Client: The target is a DUF1934 domain-containing protein from Exiguobacterium, possibly just one domain of it. What is the site like?

Target sequence: MAIEPLRVRVQQTTRMSDMPESIELSADGLYYPLKTGFILMFDQQQEDGAVPTTIKYTPERLALICKGPIEMNHSFIEGRFTQSLYKNPYMSMTMATTTSRLDVSEESCTFVYELSMNEEDVGIYEVRVTWTFEGGEE

Starting minibinder, 70 residues: MDETAKLYVMGLQSKHQRSKKLPVEEGNKRRRGVIQSIDSILAAPGAGDDLRELLTNFKAEILQYMKDHN

Here is the predicted structure of the unmutated complex.
Amino acid sequence: MAIEPLRVRVQQTTRMSDMPESIELSADGLYYPLKTGFILMFDQQQEDGAVPTTIKYTPERLALICKGPIEMNHSFIEGRFTQSLYKNPYMSMTMATTTSRLDVSEESCTFVYELSMNEEDVGIYEVRVTWTFEGGEE
Amino acid sequence: MDETAKLYVMGLQSKHQRSKKLPVEEGNKRRRGVIQSIDSILAAPGAGDDLRELLTNFKAEILQYMKDHN
């Protein structure tokens, strides 16, 4: 029998450390437990349509993967500099991060990183993702 | 515009705001860096009209700020 994912409600907040503004989204998603981590899948609703998004955590790496109109597969590893190619219909850039914090639990993850795009320092971002399991009455 | 692109543009906007807290010479160095980043995006093939308009207006704002404070 194939493993059934758990239904979740996902909330994501992204902020820059030195600005009061934040970007918030919510979505319905699917949570797949792994032996040592998880896969969380949801669609980010954006002006140009939905972006299929996957967060895959295996200790001690969090991968943020987007496919379709957005192409991104970036790994966040605490204390490490990592790079990937970010591509959308309009631009292609080298995304580089130095991750200062990666906290993961059964219902949330938080990662803090310094971002550079095409070798230009941009700023420090904090992303917090939480998911609430949608339990049914039995 | 996708979430990652929005965050990048927000980062450039934040960098401009942070530069206002610096002495003019040092601030202008930061502002020129932001303009360089904007120009790189505008030069890339495939940038849509909405992104181009946003970045063109942002660049004009930065240039006006440099004029008004120098």
């Amino acid at each position: 029998m194939a493993i059934e994912p758990l239904r979740v409600r996902v909330q994501q907040t992204t902020r820059m450390s030195d600005m009061p503004e934040s970007i918030e989204l919510s979505a319905d998603g699917l949570y797949y437990p792994l032996k040592t981590g998880f896969i969380l899948m949801f669609d980010q609703q954006q002006e140009d349509g939905a972006v299929p998004t996957t967060i895959k955590y295996t200790p001690e790496r969090l991968a943020l993967i987007c496919k379709g109109p957005i192409e991104m597969n970036h790994s966040f590893i605490e204390g490490r500099f990592t790079q990937s190619l970010y591509k959308n219909p309009y631009m292609s850039m080298t995304m580089a991060t130095t991750t200062s914090r990666l906290d993961v639990s059964e219902e949330s993850c938080t990662f803090v990183y310094e971002l550079s795009m095409n070798e230009e320092d941009v700023g420090i971002y904090e992303v917090r993702v939480t998911w609430t399991f949608e339990g049914g009455e039995e | 515009m996708d979430e990652t692109a929005k965050l990048y543009v927000m980062g450039l906007q934040s960098k401009h705001q942070r530069s206002k807290k610096l002495p003019v010479e040092e601030g202008n160095k930061r502002r020129r860096g932001v303009i360089q980043s904007i120009d790189s995006i505008l030069a890339a093939p495939g940038a849509g009209d909405d992104l181009r308009e946003l970045l063109t207006n942002f660049k004009a704002e930065i240039l006006q700020y440099m004029k008004d404070h120098n």

Consultant: The site spans strands and loops of the target, mixing methionines and tyrosines with acidic side chains. Every structure and outcome here is a computational prediction for that interface, not a measurement. Each mutant is compared with the parent sequence, meaning the best binder so far.

Client: What does G to Y at position 46 of the binder do?

Consultant: Predicted affinity decreases. The loop glycine only grazes target P89 and Y90, and the tyrosine mutant cannot be placed reliably. The loop may need glycine's small size or flexibility.

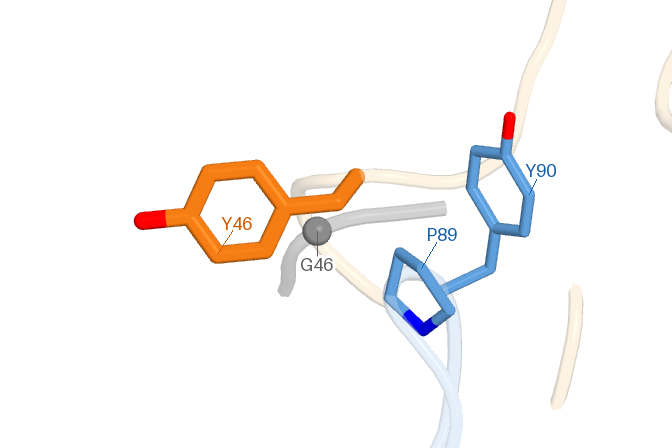
G to Y at position 46 near target P89 and Y90, with the old side chain gray, the new one orange and target residues blue. Here and below, any dashes link polar atoms that lie close in one sampled model; the text counts only contacts that most of the models share.

Client: And Y to A at position 8?

Consultant: That is expected to hurt. Binder Y8, in the first helix, rests against target M93, M117 and V122. Alanine probably leaves this hydrophobic patch uncovered, and no dependable binding arrangement emerges.

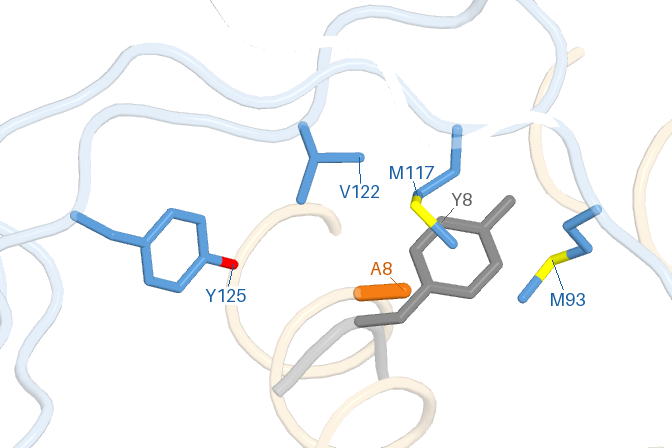
Y to A at position 8, with target M93, M117, V122 and Y125.

Client: How about E to Y at position 3?

Consultant: Predicted affinity increases, and this becomes the parent sequence. Early in the first helix, the glutamate touches target I23 and makes a backbone hydrogen bond with Q46. Tyrosine keeps both and adds packing against target L25 and Q46, so its ring plausibly buries more surface.

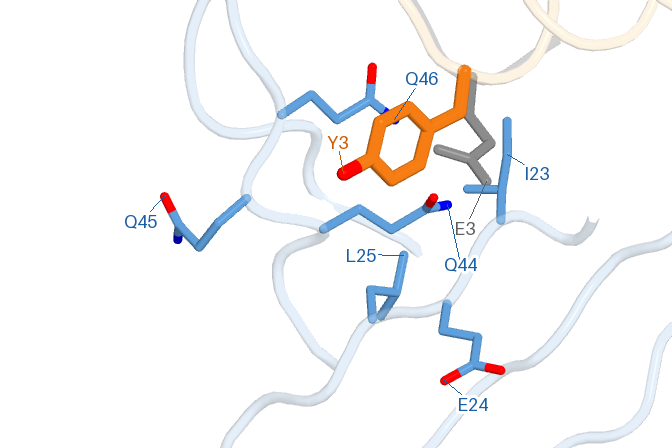
E to Y at position 3, with target I23, L25 and Q46.

Client: What about G to E at position 46 with L to P at position 51?

Consultant: The pair ranks far worse. In the parent sequence, G46 skims target P89 and Y90, while binder L51 leans on that tyrosine from the third helix. The mutant's placement is uncertain. Proline could disrupt the helix, but neither mutation can be blamed separately.

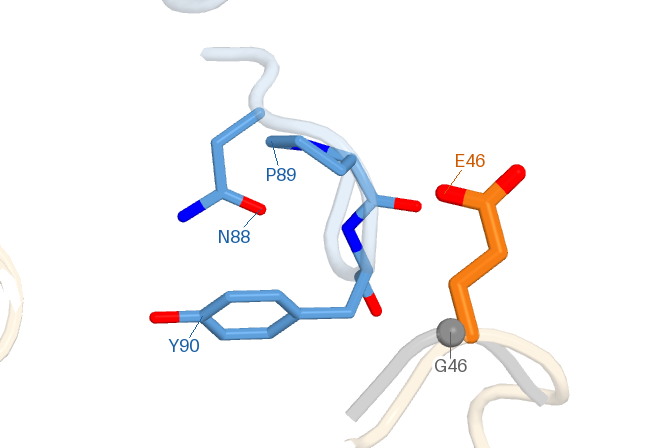
G to E at position 46, overlaid on the parent's pose near target N88, P89 and Y90.

Client: And M to Q at position 1 with A to K at position 47?

Consultant: Predicted binding is much weaker. Both are loop positions: binder M1 has a backbone hydrogen bond with target D48, and binder A47 sits against target Y90. Lysine might crowd that ring, though with paired mutations and no trustworthy structure the cause stays open.

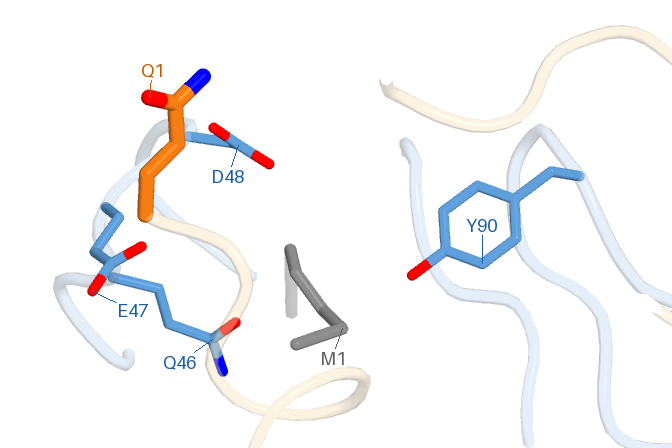
M to Q at position 1, overlaid on the parent's pose near target Q46, E47 and D48.

Client: What happens with S to N at position 14?

Consultant: Predicted affinity drops sharply. This first-helix serine touches target M16 and hydrogen bonds to target D18. Asparagine is also polar, yet gives no clear binding mode, perhaps because it is too large for the same geometry.

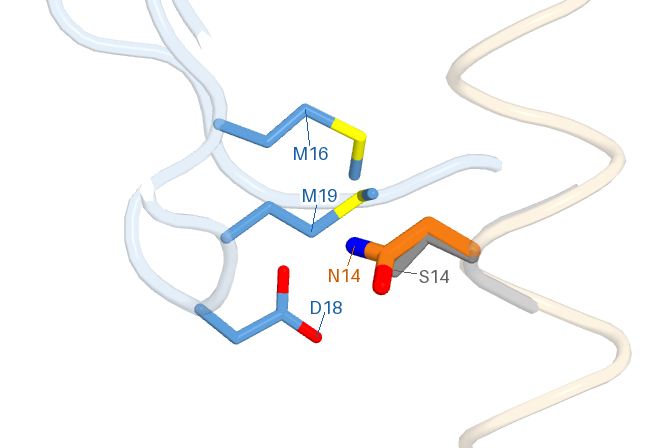
S to N at position 14, overlaid on the parent's pose beside target M16, D18 and M19.

Client: How does D to N at position 2 fare?

Consultant: It ranks far worse. The aspartate, in the binder's opening loop, lies against target I70 and hydrogen bonds to Y86 and N88. Asparagine keeps the size but loses the charge and replaces an acceptor oxygen with a donor group, which may explain why the complex becomes uncertain.

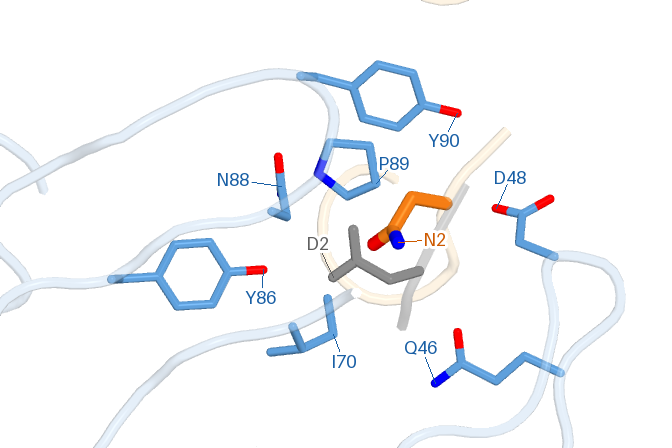
D to N at position 2, with target I70, Y86 and N88.

Client: And Y to F at position 8?

Consultant: Predicted affinity is lower. Phenylalanine still meets target M93, M117 and V122 but loses M91. Elsewhere, binder L12 and S37 gain contacts with target V122 and E120 respectively, while packing against target D121 and Y90 is reduced. Removing the hydroxyl seems to alter how the binder settles.

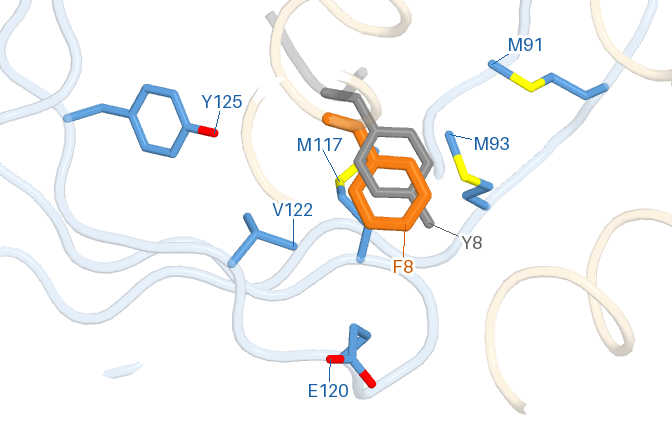
Y to F at position 8, with target M91, M93, M117 and V122.

Client: What about L to M at position 12?

Consultant: It is expected to hurt considerably. The first-helix leucine only brushes target V122, and the methionine mutant has no reliable placement. So slight a contact does not explain the loss.

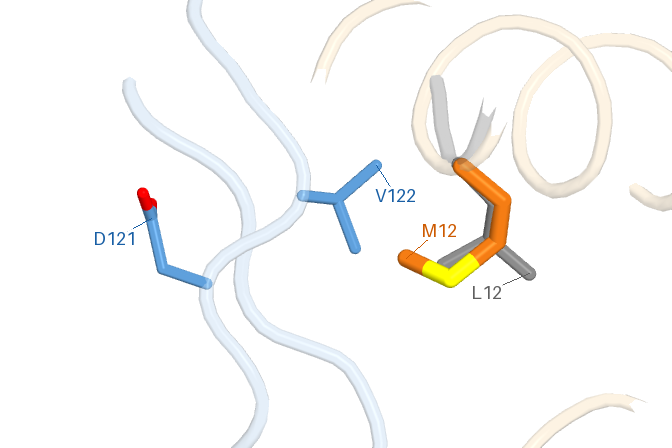
L to M at position 12, with target D121 and V122.

Client: What does D to S at position 2 do?

Consultant: Predicted binding is far weaker, with no convincing arrangement. Serine can hydrogen bond, but it is neutral and may be too short to replace aspartate against target I70, Y86 and N88.

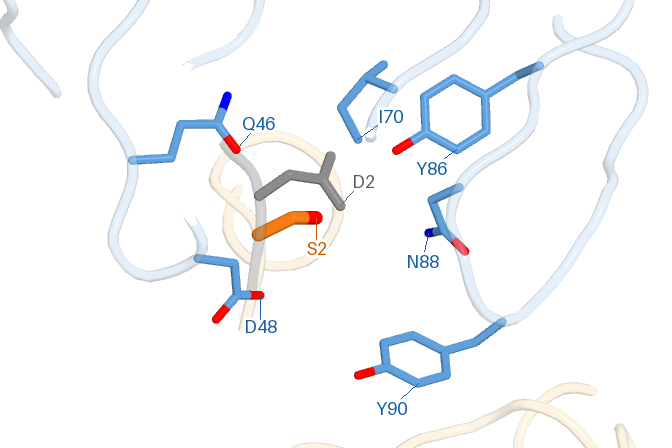
D to S at position 2, with target I70, Y86 and N88.

Client: And R to E at position 18?

Consultant: Predicted affinity decreases greatly. Binder R18, in the first helix, forms a salt bridge with target D18 and a hydrogen bond to the backbone of target V122. Glutamate can supply neither and would probably repel the aspartate, though the mutant's own pose is unresolved.

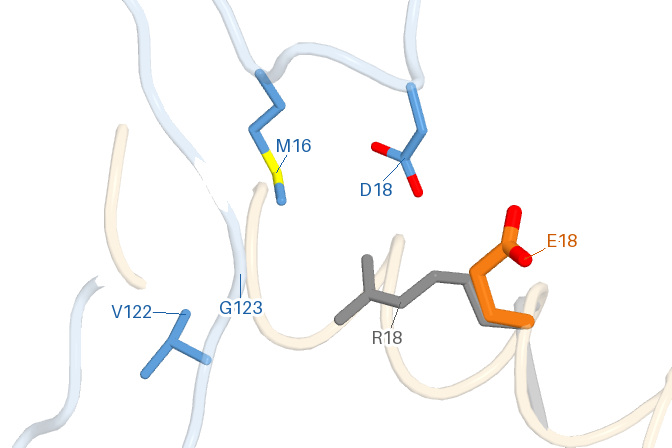
R to E at position 18, overlaid on the parent's pose near target D18 and V122.

Client: How about G to P at position 48?

Consultant: Predicted affinity is much higher, so P48 joins Y3 in the parent sequence. The loop glycine has no consistent target contact, whereas proline sits against target Y90. Proline rings pair well with aromatic faces, and a stiffer loop may also contribute.

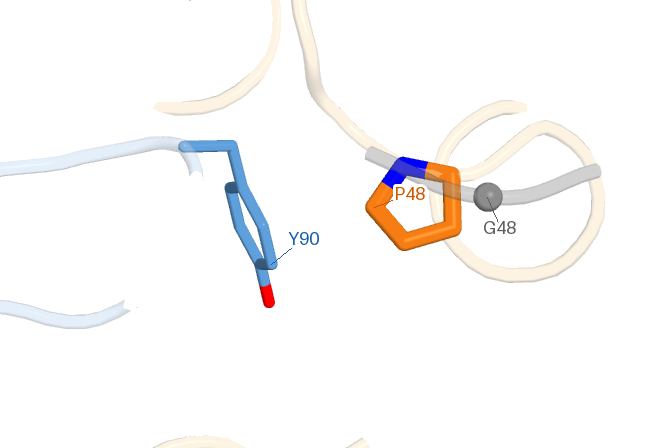
G to P at position 48, with target Y90.

Client: What happens with G to A at position 11?

Consultant: That ranks far worse. The first-helix glycine lies just within reach of target M16, V122 and Y125. With alanine the binder shifts, leaving this position grazing target E120 and D121. Binder T4 and A5 find new contacts, but backbone hydrogen bonds with target Q46 and D48 disappear. Apparently even a methyl group is too much where the helix approaches so closely.

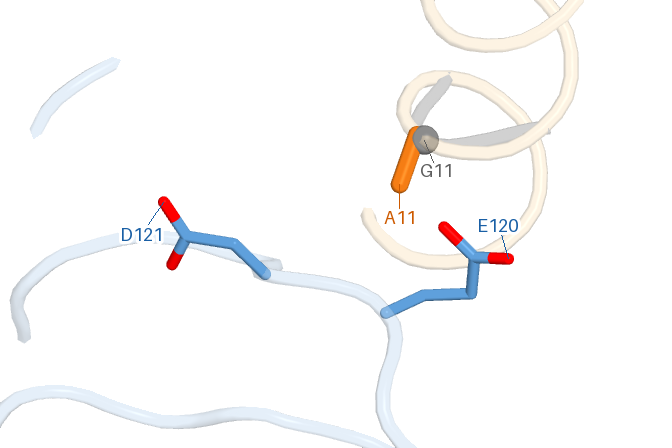
G to A at position 11 near target E120 and D121, with the old binder overlaid on the new pose.

Client: And D to L at position 2?

Consultant: Predicted affinity is far lower, and the binding mode is uncertain. Leucine might suit target I70, but its side chain cannot hydrogen bond to Y86 or N88. Together with the asparagine and serine mutants, this suggests that the carboxylate itself matters.

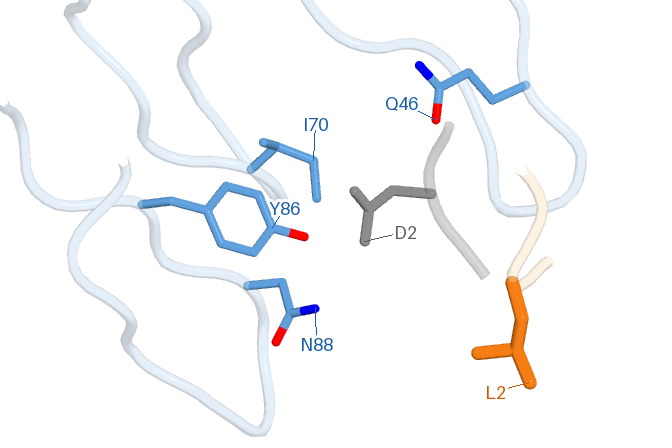
D to L at position 2, overlaid on the parent's pose beside target I70, Y86 and N88.

Client: What about A to M at position 5 with Y to F at position 8?

Consultant: Predicted binding is stronger, and both mutations enter the parent sequence. In the first helix, A5 hardly reaches target Y86, N88, Y90 and M91, while methionine nestles against target Y90 and M93. Binder F8 retains target M93, M117 and V122 and adds E120. Nearby, binder Y3 gains a hydrogen bond to target Q12 but loses packing with L25 and Q46, and binder D2 loses its bond to target N88.

Since phenylalanine alone ranks worse in an earlier parent sequence, the methionine may be responsible, but no mutant isolates it, and the two may work together.

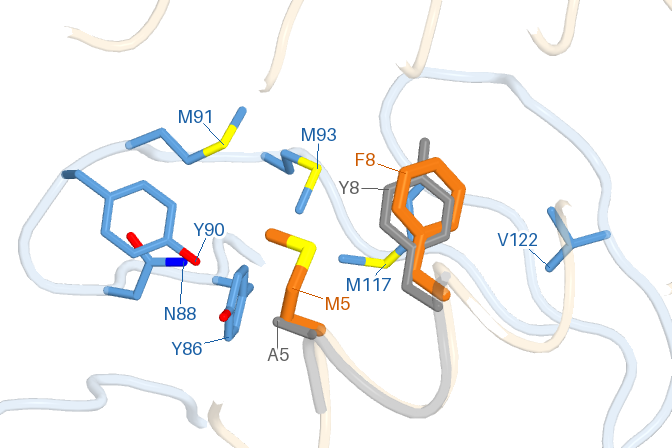
A to M at position 5 and Y to F at position 8, with target Y90, M93, M117 and V122.

Client: And L to A at position 7 with F to D at position 8?

Consultant: These are expected to hurt badly. Binder L7 fits against target T14 and Y125, and binder F8 covers the patch around target M93, M117 and V122. The mutant has no credible pose. Shrinking one side chain and charging its neighbour probably undermines the helix's hydrophobic face, though their shares are unknown.

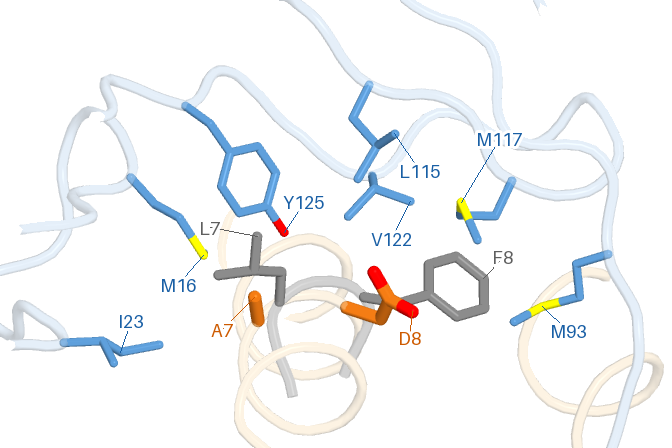
L to A at position 7 and F to D at position 8, with target M93, M117, V122 and Y125.

Client: How about Y to N at position 3 with T to W at position 4?

Consultant: Predicted affinity is about the same, so the parent sequence stays. In the first helix, threonine touches only target Y86, while tryptophan also reaches Q44, V51, C66, I70 and M72. Asparagine keeps target I23 and the backbone bond with Q46, but lacks tyrosine's hydrogen bonds to target Q12 and T14. Gains and losses may cancel.

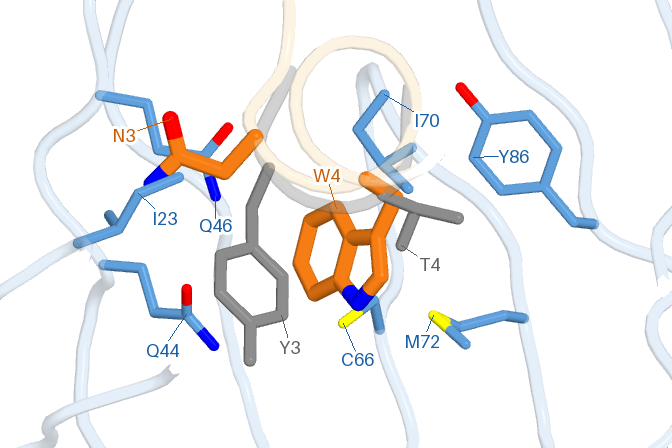
Y to N at position 3 and T to W at position 4, with target I23, Q46, I70, M72 and Y86.

Client: Which design is best overall?

Consultant: The one combining E to Y at position 3, A to M at position 5, Y to F at position 8 and G to P at position 48. It ranks far better than the start, and its interface is predicted with confidence.

Its sequence: MDYTMKLFVMGLQSKHQRSKKLPVEEGNKRRRGVIQSIDSILAAPGAPDDLRELLTNFKAEILQYMKDHN

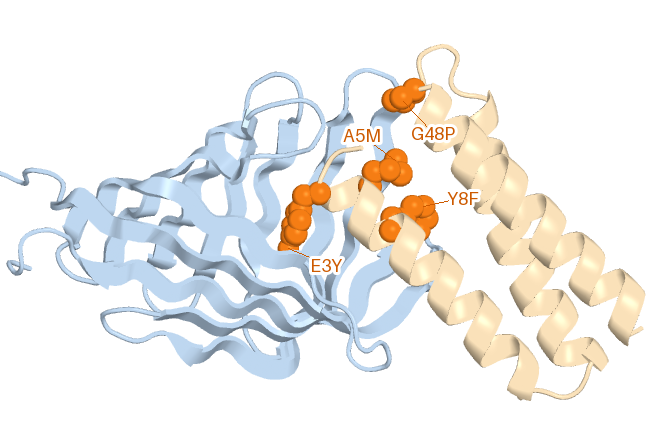
The whole final complex, with the target pale blue, the binder pale orange and side chains that differ from the start as orange spheres.

Client: So what does this target want from a binder?

Consultant: The predictions favor a first helix with a closely fitting hydrophobic face. Binder Y3 lies against target T14 and I23, binder L7 against target Y125, and an aromatic ring at position 8 over target M93, M117 and V122. Phenylalanine is favored there only alongside methionine at position 5. Beyond the helix, they favor nonpolar packing around target Y90, especially from proline at position 48.

They also favor specific polar partners: aspartate at position 2 for target Y86, and serine at 14 and arginine at 18 for target D18. Binder K15 pairs with target E120, although no mutant probes it.

The predictions argue against replacing glycine at positions 11 and 46, removing the charge at 2, reversing it at 18 or losing the ring at 8. Even mild-looking substitutions, such as methionine at 12 or asparagine at 14, are expected to weaken binding greatly.